# Mutating a minibinder against a MarR-type protein

The target is an HTH marR-type domain-containing protein.

Target sequence: MGNAALQKREFEALSQFRYQLRRFMRFSEQVTRRSGITPLQYLLLLHIKGFPGRSWATVGELAERLQAQHHGVVALISRCETREWVTREQGRADRREVEVHLTAKGERMVSKMAKLHRDELLNLEGGFLLPRLQELQQE

Starting binder sequence: MISAEELQKLKDEAQEFLDEIDVFGYSDEQQAQVKAYAEALKKAYKQTGDEEAKSLLKEAKKFIR

Predicted starting complex, target first:
Amino acid sequence: MGNAALQKREFEALSQFRYQLRRFMRFSEQVTRRSGITPLQYLLLLHIKGFPGRSWATVGELAERLQAQHHGVVALISRCETREWVTREQGRADRREVEVHLTAKGERMVSKMAKLHRDELLNLEGGFLLPRLQELQQE
Amino acid sequence: MISAEELQKLKDEAQEFLDEIDVFGYSDEQQAQVKAYAEALKKAYKQTGDEEAKSLLKEAKKFIR
Repeated sequence: MGNAALQKREFEALSQFRYQLRRFMRFSEQVTRRSGITPLQYLLLLHIKGFPGRSWATVGELAERLQAQHHGVVALISRCETREWVTREQGRADRREVEVHLTAKGERMVSKMAKLHRDELLNLEGGFLLPRLQELQQE
Repeated sequence: MISAEELQKLKDEAQEFLDEIDVFGYSDEQQAQVKAYAEALKKAYKQTGDEEAKSLLKEAKKFIR
């Protein structure tokens, strides 16, 4: 099994994962559009709210979480700031860093969206499962 | 004449598209799509006077060469 070709059940696991991921992403597109926020704007707010150990994140940290270009994330933050969901603050520990904080309006928006997404995730067939590929490659 | 529902759908889709090309990058295939959104937004603005459509048009134009 070690370096052997993939087995049928490994293809099935990969296929199921991609199917459920795509279904969840399409749900997110639908619910965010109905609520006046784009999927990427929602993800920005979510990564701020859910940043480990803090209630804010730097522009660079958000670009990493989004797997995105730094300048594009700056543009996204500006659009969310215009919507009054976030504010920029100069970093207290590093004045070269820009901290992005949620406003009260942003807190309400991300909380509303996150609840809808959590409820959908709980409703997916068998739950949303990440395959353990290392285990799938073994006998 | 664009309906209010069609106008809102156009604005939502254009904003989502612009967010994506800002964040993930812009390619030659996306050039055709940004031009199509800009044309639709321009027409919608002329028909309705919608200020959000005008703003989205300005954003889209930043990508047109």

All structures and binding outcomes described here are computed, not measured.

## Step 1

The first mutations are Q15->N/D22->N/V23->R, all in binder helix 1. Q15 touches target T38, D22 forms a salt bridge with target R79, and V23 rests against target L40, A68 and L76. The variant scores below the starting design, which remains the parent. No reliable complex emerges, but losing a charge pair and putting arginine against a nonpolar patch are plausible costs.

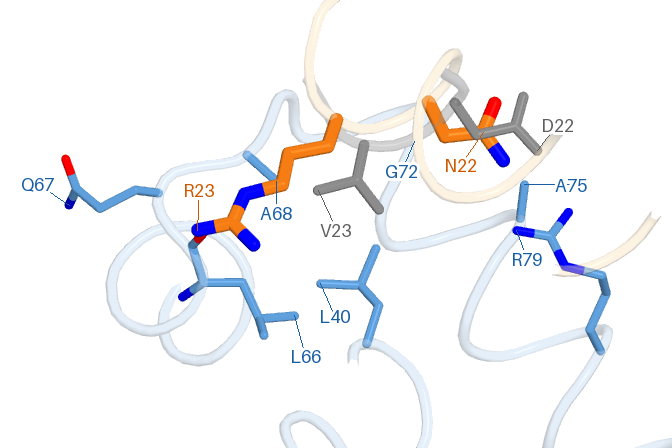
V23->R and D22->N near target L40, A68 and R79, with old side chains gray, new ones orange and target residues blue. The close-ups each come from a single predicted structure, whose polar contacts are dashed; the text follows the consensus of the predictions, so the two can differ.

## Step 2

In D19->N/D22->E/F24->N, the original D19 hydrogen-bonds to target T38 and Q41 and, like D22, pairs with R79. Binder F24 touches target L40. The set is expected to reduce affinity. Its placement is uncertain, though neutralizing D19 and making position 24 polar could both contribute.

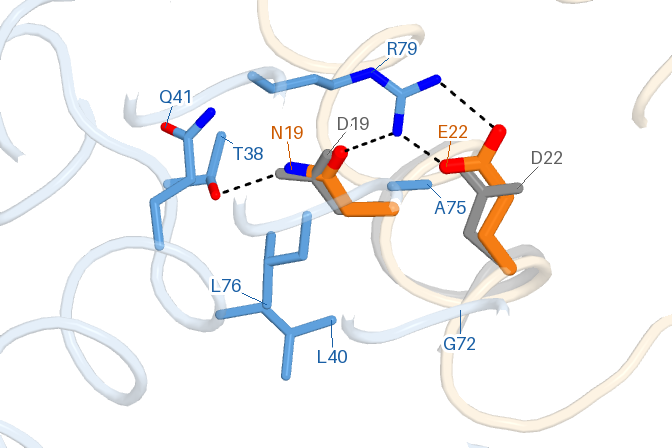
D19->N and D22->E near target T38, Q41 and R79.

## Step 3

E16->M/V23->W/F24->V replaces a salt-bridge partner of target R33 and both hydrophobic residues beside target L40. This is expected to be a weaker binder, and it is not docked reliably. Tryptophan may be too bulky for the valine's site.

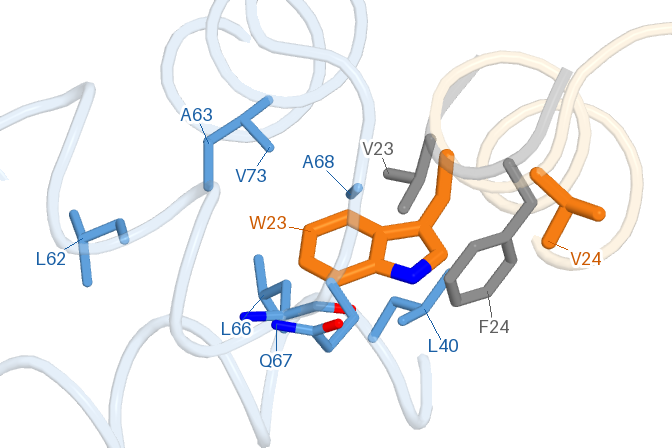
V23->W and F24->V, overlaid on the parent's pose, near target L40, L66 and A68.

## Step 4

The same positions, facing target R33 and L40, receive E16->H/V23->Q/F24->Q. The mutations are predicted to impair binding. Without a dependable model, one can only infer that glutamines cover the target's leucine poorly.

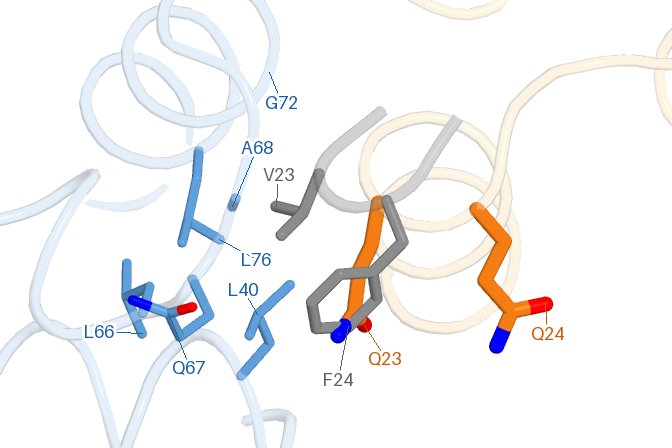
V23->Q and F24->Q near target L40, A68 and L76.

## Step 5

D19->N/D22->Y/E59->Y changes the acids that surround target R79, including E59 from binder helix 3. The result scores below the parent and has no well-defined binding mode. Leaving the arginine without these countercharges is a likely penalty.

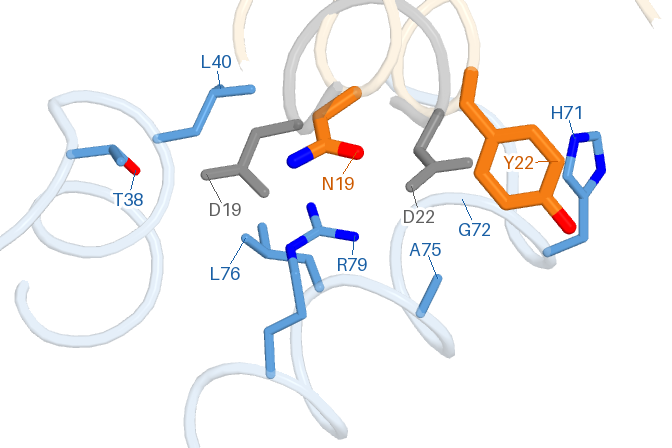
D22->Y and D19->N near target T38, A75 and R79.

## Step 6

D19->N/D22->S alters only the helix 1 partners of target R79. Predicted affinity falls, and the pose is unresolved. E59 alone apparently cannot compensate, although neutral polar side chains can still form hydrogen bonds.

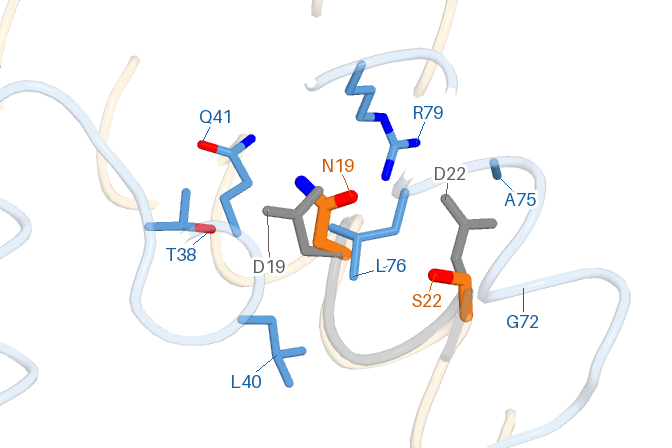
D19->N and D22->S, overlaid on the parent's pose, near target Q41 and R79.

## Step 7

Next comes E16->F/E20->I/E59->Y. The original glutamates contact target R33, L40 and R79, respectively. The variant is expected to bind more weakly. No trustworthy complex is available, but added hydrophobic surface may not repay the lost salt bridges.

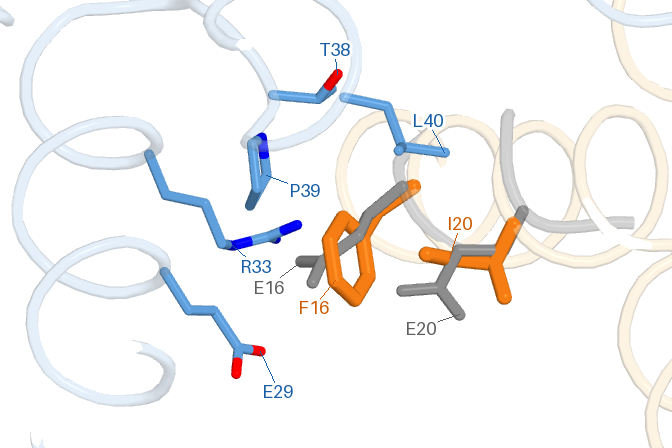
E16->F and E20->I near target R33, P39 and L40.

## Step 8

L18->M/D22->S/E59->A changes a leucine that grazes target R79 and the acids at 22 and 59 that pair with it. This combination scores below the parent, with its position on the target unsettled. Keeping D19 alone seems insufficient for the arginine.

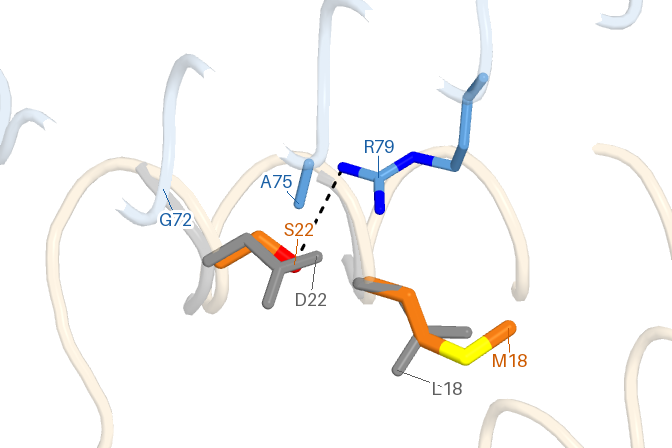
D22->S and L18->M near target G72, A75 and R79.

## Step 9

L18->G/E59->D again involves the light contact and the helix 3 salt bridge with target R79. It is predicted to impair binding, so the starting design is still the parent. The model is too uncertain to show why. Glycine may destabilize the helix, and aspartate has less reach than glutamate.

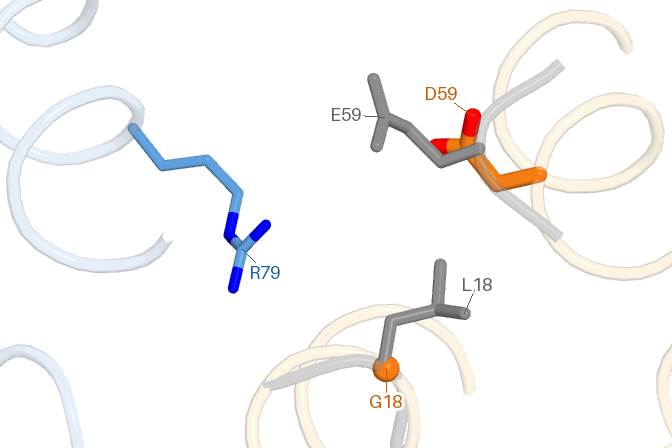
L18->G and E59->D beside target R79.

## Step 10

In D12->Y/E16->N, the original D12 only brushes target R33, while E16 pairs with R33 and touches T38 and P39. The variant scores far above the parent and replaces it.

Y12 lies against target R33, G36, I37 and T38 and hydrogen-bonds to the backbone of R33 and I37. N16 keeps only the T38 contact. Elsewhere, binder Q15 gains a hydrogen bond to target Q41, while V23 loses its contact with L76 and its backbone bond to Q69. Tyrosine plausibly suits this loop because its ring covers surface while its hydroxyl can bond to exposed backbone. Neither mutation is tested alone, however, so they share the credit.

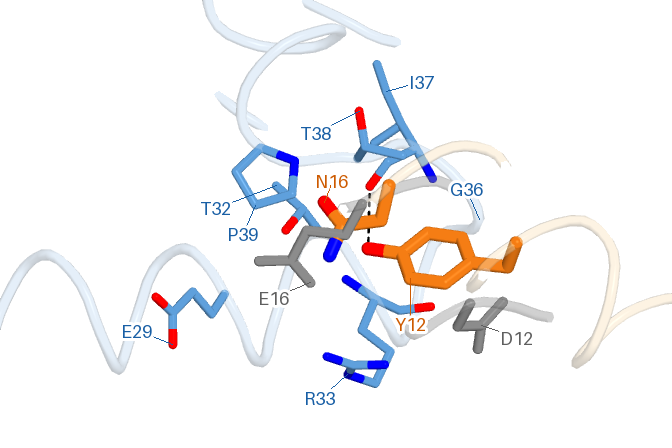
D12->Y and E16->N near target R33, G36, I37 and T38.

## Step 11

Q8->E/E13->D/Q15->N acts along helix 1. Q8 has no steady target contact, E13 now pairs with target R33, and Q15 bonds to target Q41. The set is expected to enhance affinity and becomes the parent.

D13 and N15 preserve those interactions, E8 stays out of contact, and binder K9 comes near the like-charged R33. Shorter side chains may cost less to hold in place, but the contacts do not explain the gain. Q15->N also appears in step 1, so it is no guarantee of improvement.

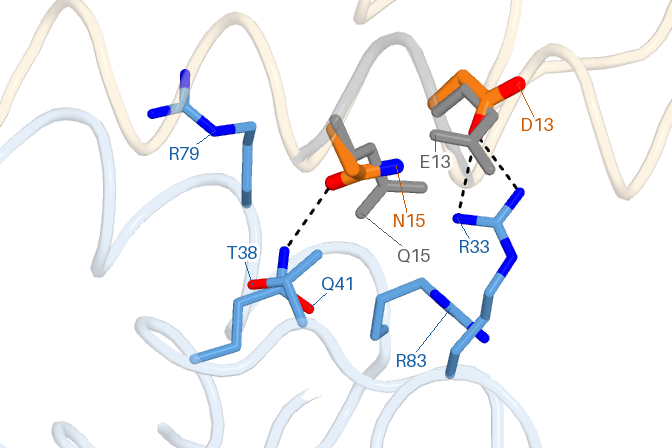
Q15->N and E13->D near target R33, T38 and Q41.

## Step 12

D13->N/D19->E changes the partner of target R33 and the aspartate linking target T38, Q41 and R79. This is expected to be a much weaker binder.

N13 loses steady contact. E19 keeps its hydrogen bonds and salt bridge, but binder N15 releases target Q41 and Y12 leaves G36. The lost charge pair, a shift caused by the longer acid, or both could be responsible.

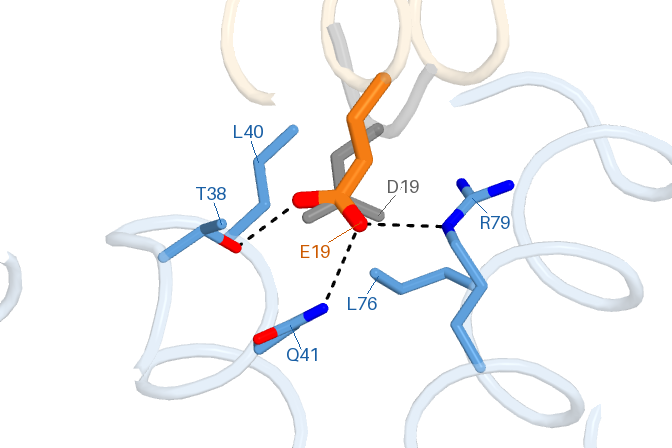
D19->E among target T38, L40, Q41, L76 and R79.

## Step 13

A4->P/E20->R/K58->N involves two residues without steady target contacts and E20, which now just skims target L40. The variant scores about level with the parent, which is retained. R20 likewise skims L40, and the others remain out of contact. Tolerance of a charge reversal suggests that position 20 is peripheral.

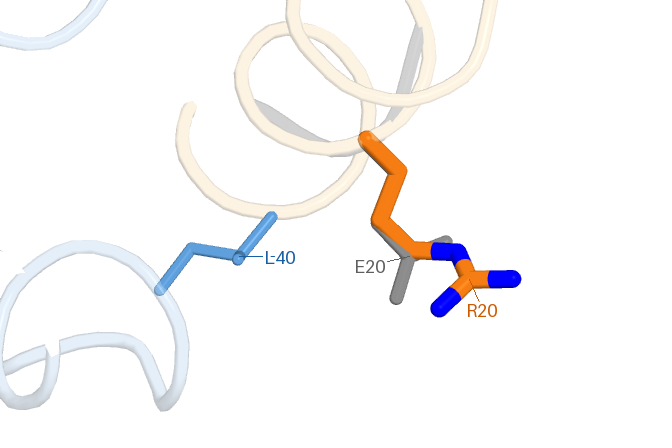
E20->R beside target L40.

## Step 14

In K9->R/D22->W/E59->Y, the original K9 sits near target R33, and both acids pair with target R79. The mutations are predicted to impair binding severely.

R9 makes no steady contact, W22 lies against target H71, G72 and A75, and Y59 touches R79. Binder S55 gains a hydrogen bond to R79, but even the unchanged D19 loses its salt bridge. Aromatic contact appears to be a poor substitute for the acidic cluster.

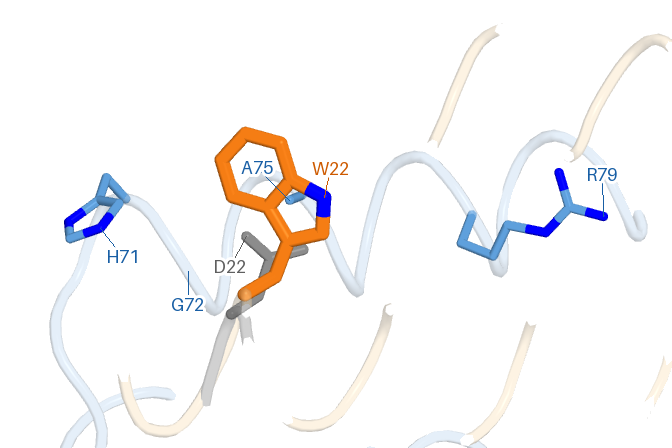
D22->W near target H71, G72, A75 and R79.

## Step 15

L18->M/D22->T/F24->A follows. In the parent, L18 touches target R79 and bonds to it through its backbone, D22 pairs with R79, and F24 meets target L40. The variant scores far below the parent.

M18 hardly reaches R79, T22 offers a hydrogen bond in place of the salt bridge, and A24 loses L40. Weakening both the charged and the nonpolar contacts probably accounts for the drop.

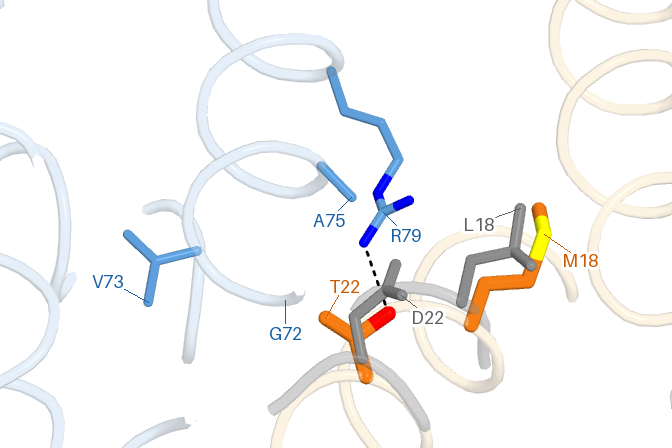
D22->T and L18->M near target G72, A75 and R79.

## Step 16

E52->Q/E59->Y changes the helix 3 glutamates that pair with target R83 and R79, respectively. It is expected to reduce affinity sharply. No reliable pose results, but helix 1 is unchanged, which suggests that at least one of these acids matters.

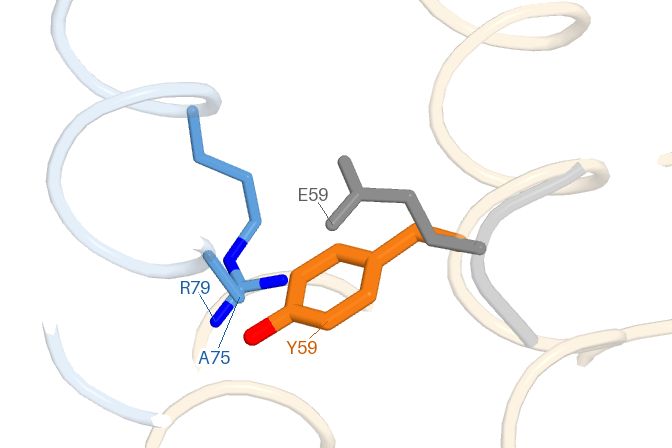
E59->Y, overlaid on the parent's pose, near target A75 and R79.

## Step 17

L18->V/E20->F/F24->L alters the leucine against target R79 and the residues that skim and touch target L40. A much weaker binder is predicted.

V18 still touches R79 but lacks the backbone hydrogen bond. F20 adds little against L40, and L24 loses steady contact. Hydrophobic character alone seems insufficient, as shape and reach probably matter too.

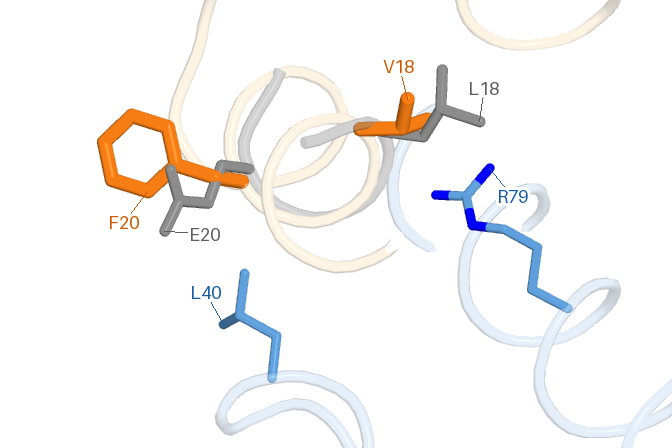
L18->V and E20->F near target L40 and R79.

## The resulting design

The best design comes from step 11 and carries Q8->E/D12->Y/E13->D/Q15->N/E16->N. It scores far above the starting design, and its interface is predicted with confidence.

Final binder sequence: MISAEELEKLKYDANNFLDEIDVFGYSDEQQAQVKAYAEALKKAYKQTGDEEAKSLLKEAKKFIR

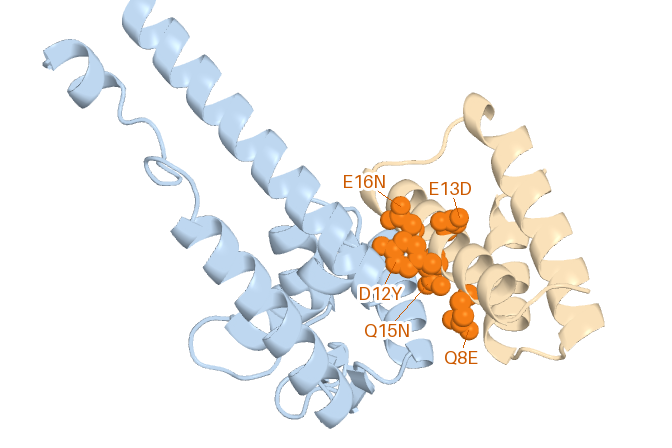
The final complex, with the target pale blue, the binder pale orange and side chains that differ from the start as orange spheres.

## What this target wants from a binder

The predictions favor tyrosine at binder position 12 against the target's R33 to T38 stretch, together with asparagine at 16. They also favor an acid at 13 for target R33 and an amide at 15 for target Q41.

Acids around the target's arginines are a recurring preference. Binder D19 links T38, Q41 and R79, D22 and E59 also pair with R79, and E52 meets R83. Binder L18 supports R79, while V23 and F24 provide nonpolar cover for target L40. Positions 4, 20 and 58 appear more tolerant.

The computed outcomes argue against neutralizing or resizing the acids around R79, replacing L18, putting polar or much bulkier residues at 23, and shrinking F24. Because every step combines mutations, these preferences are inferences from groups of changes.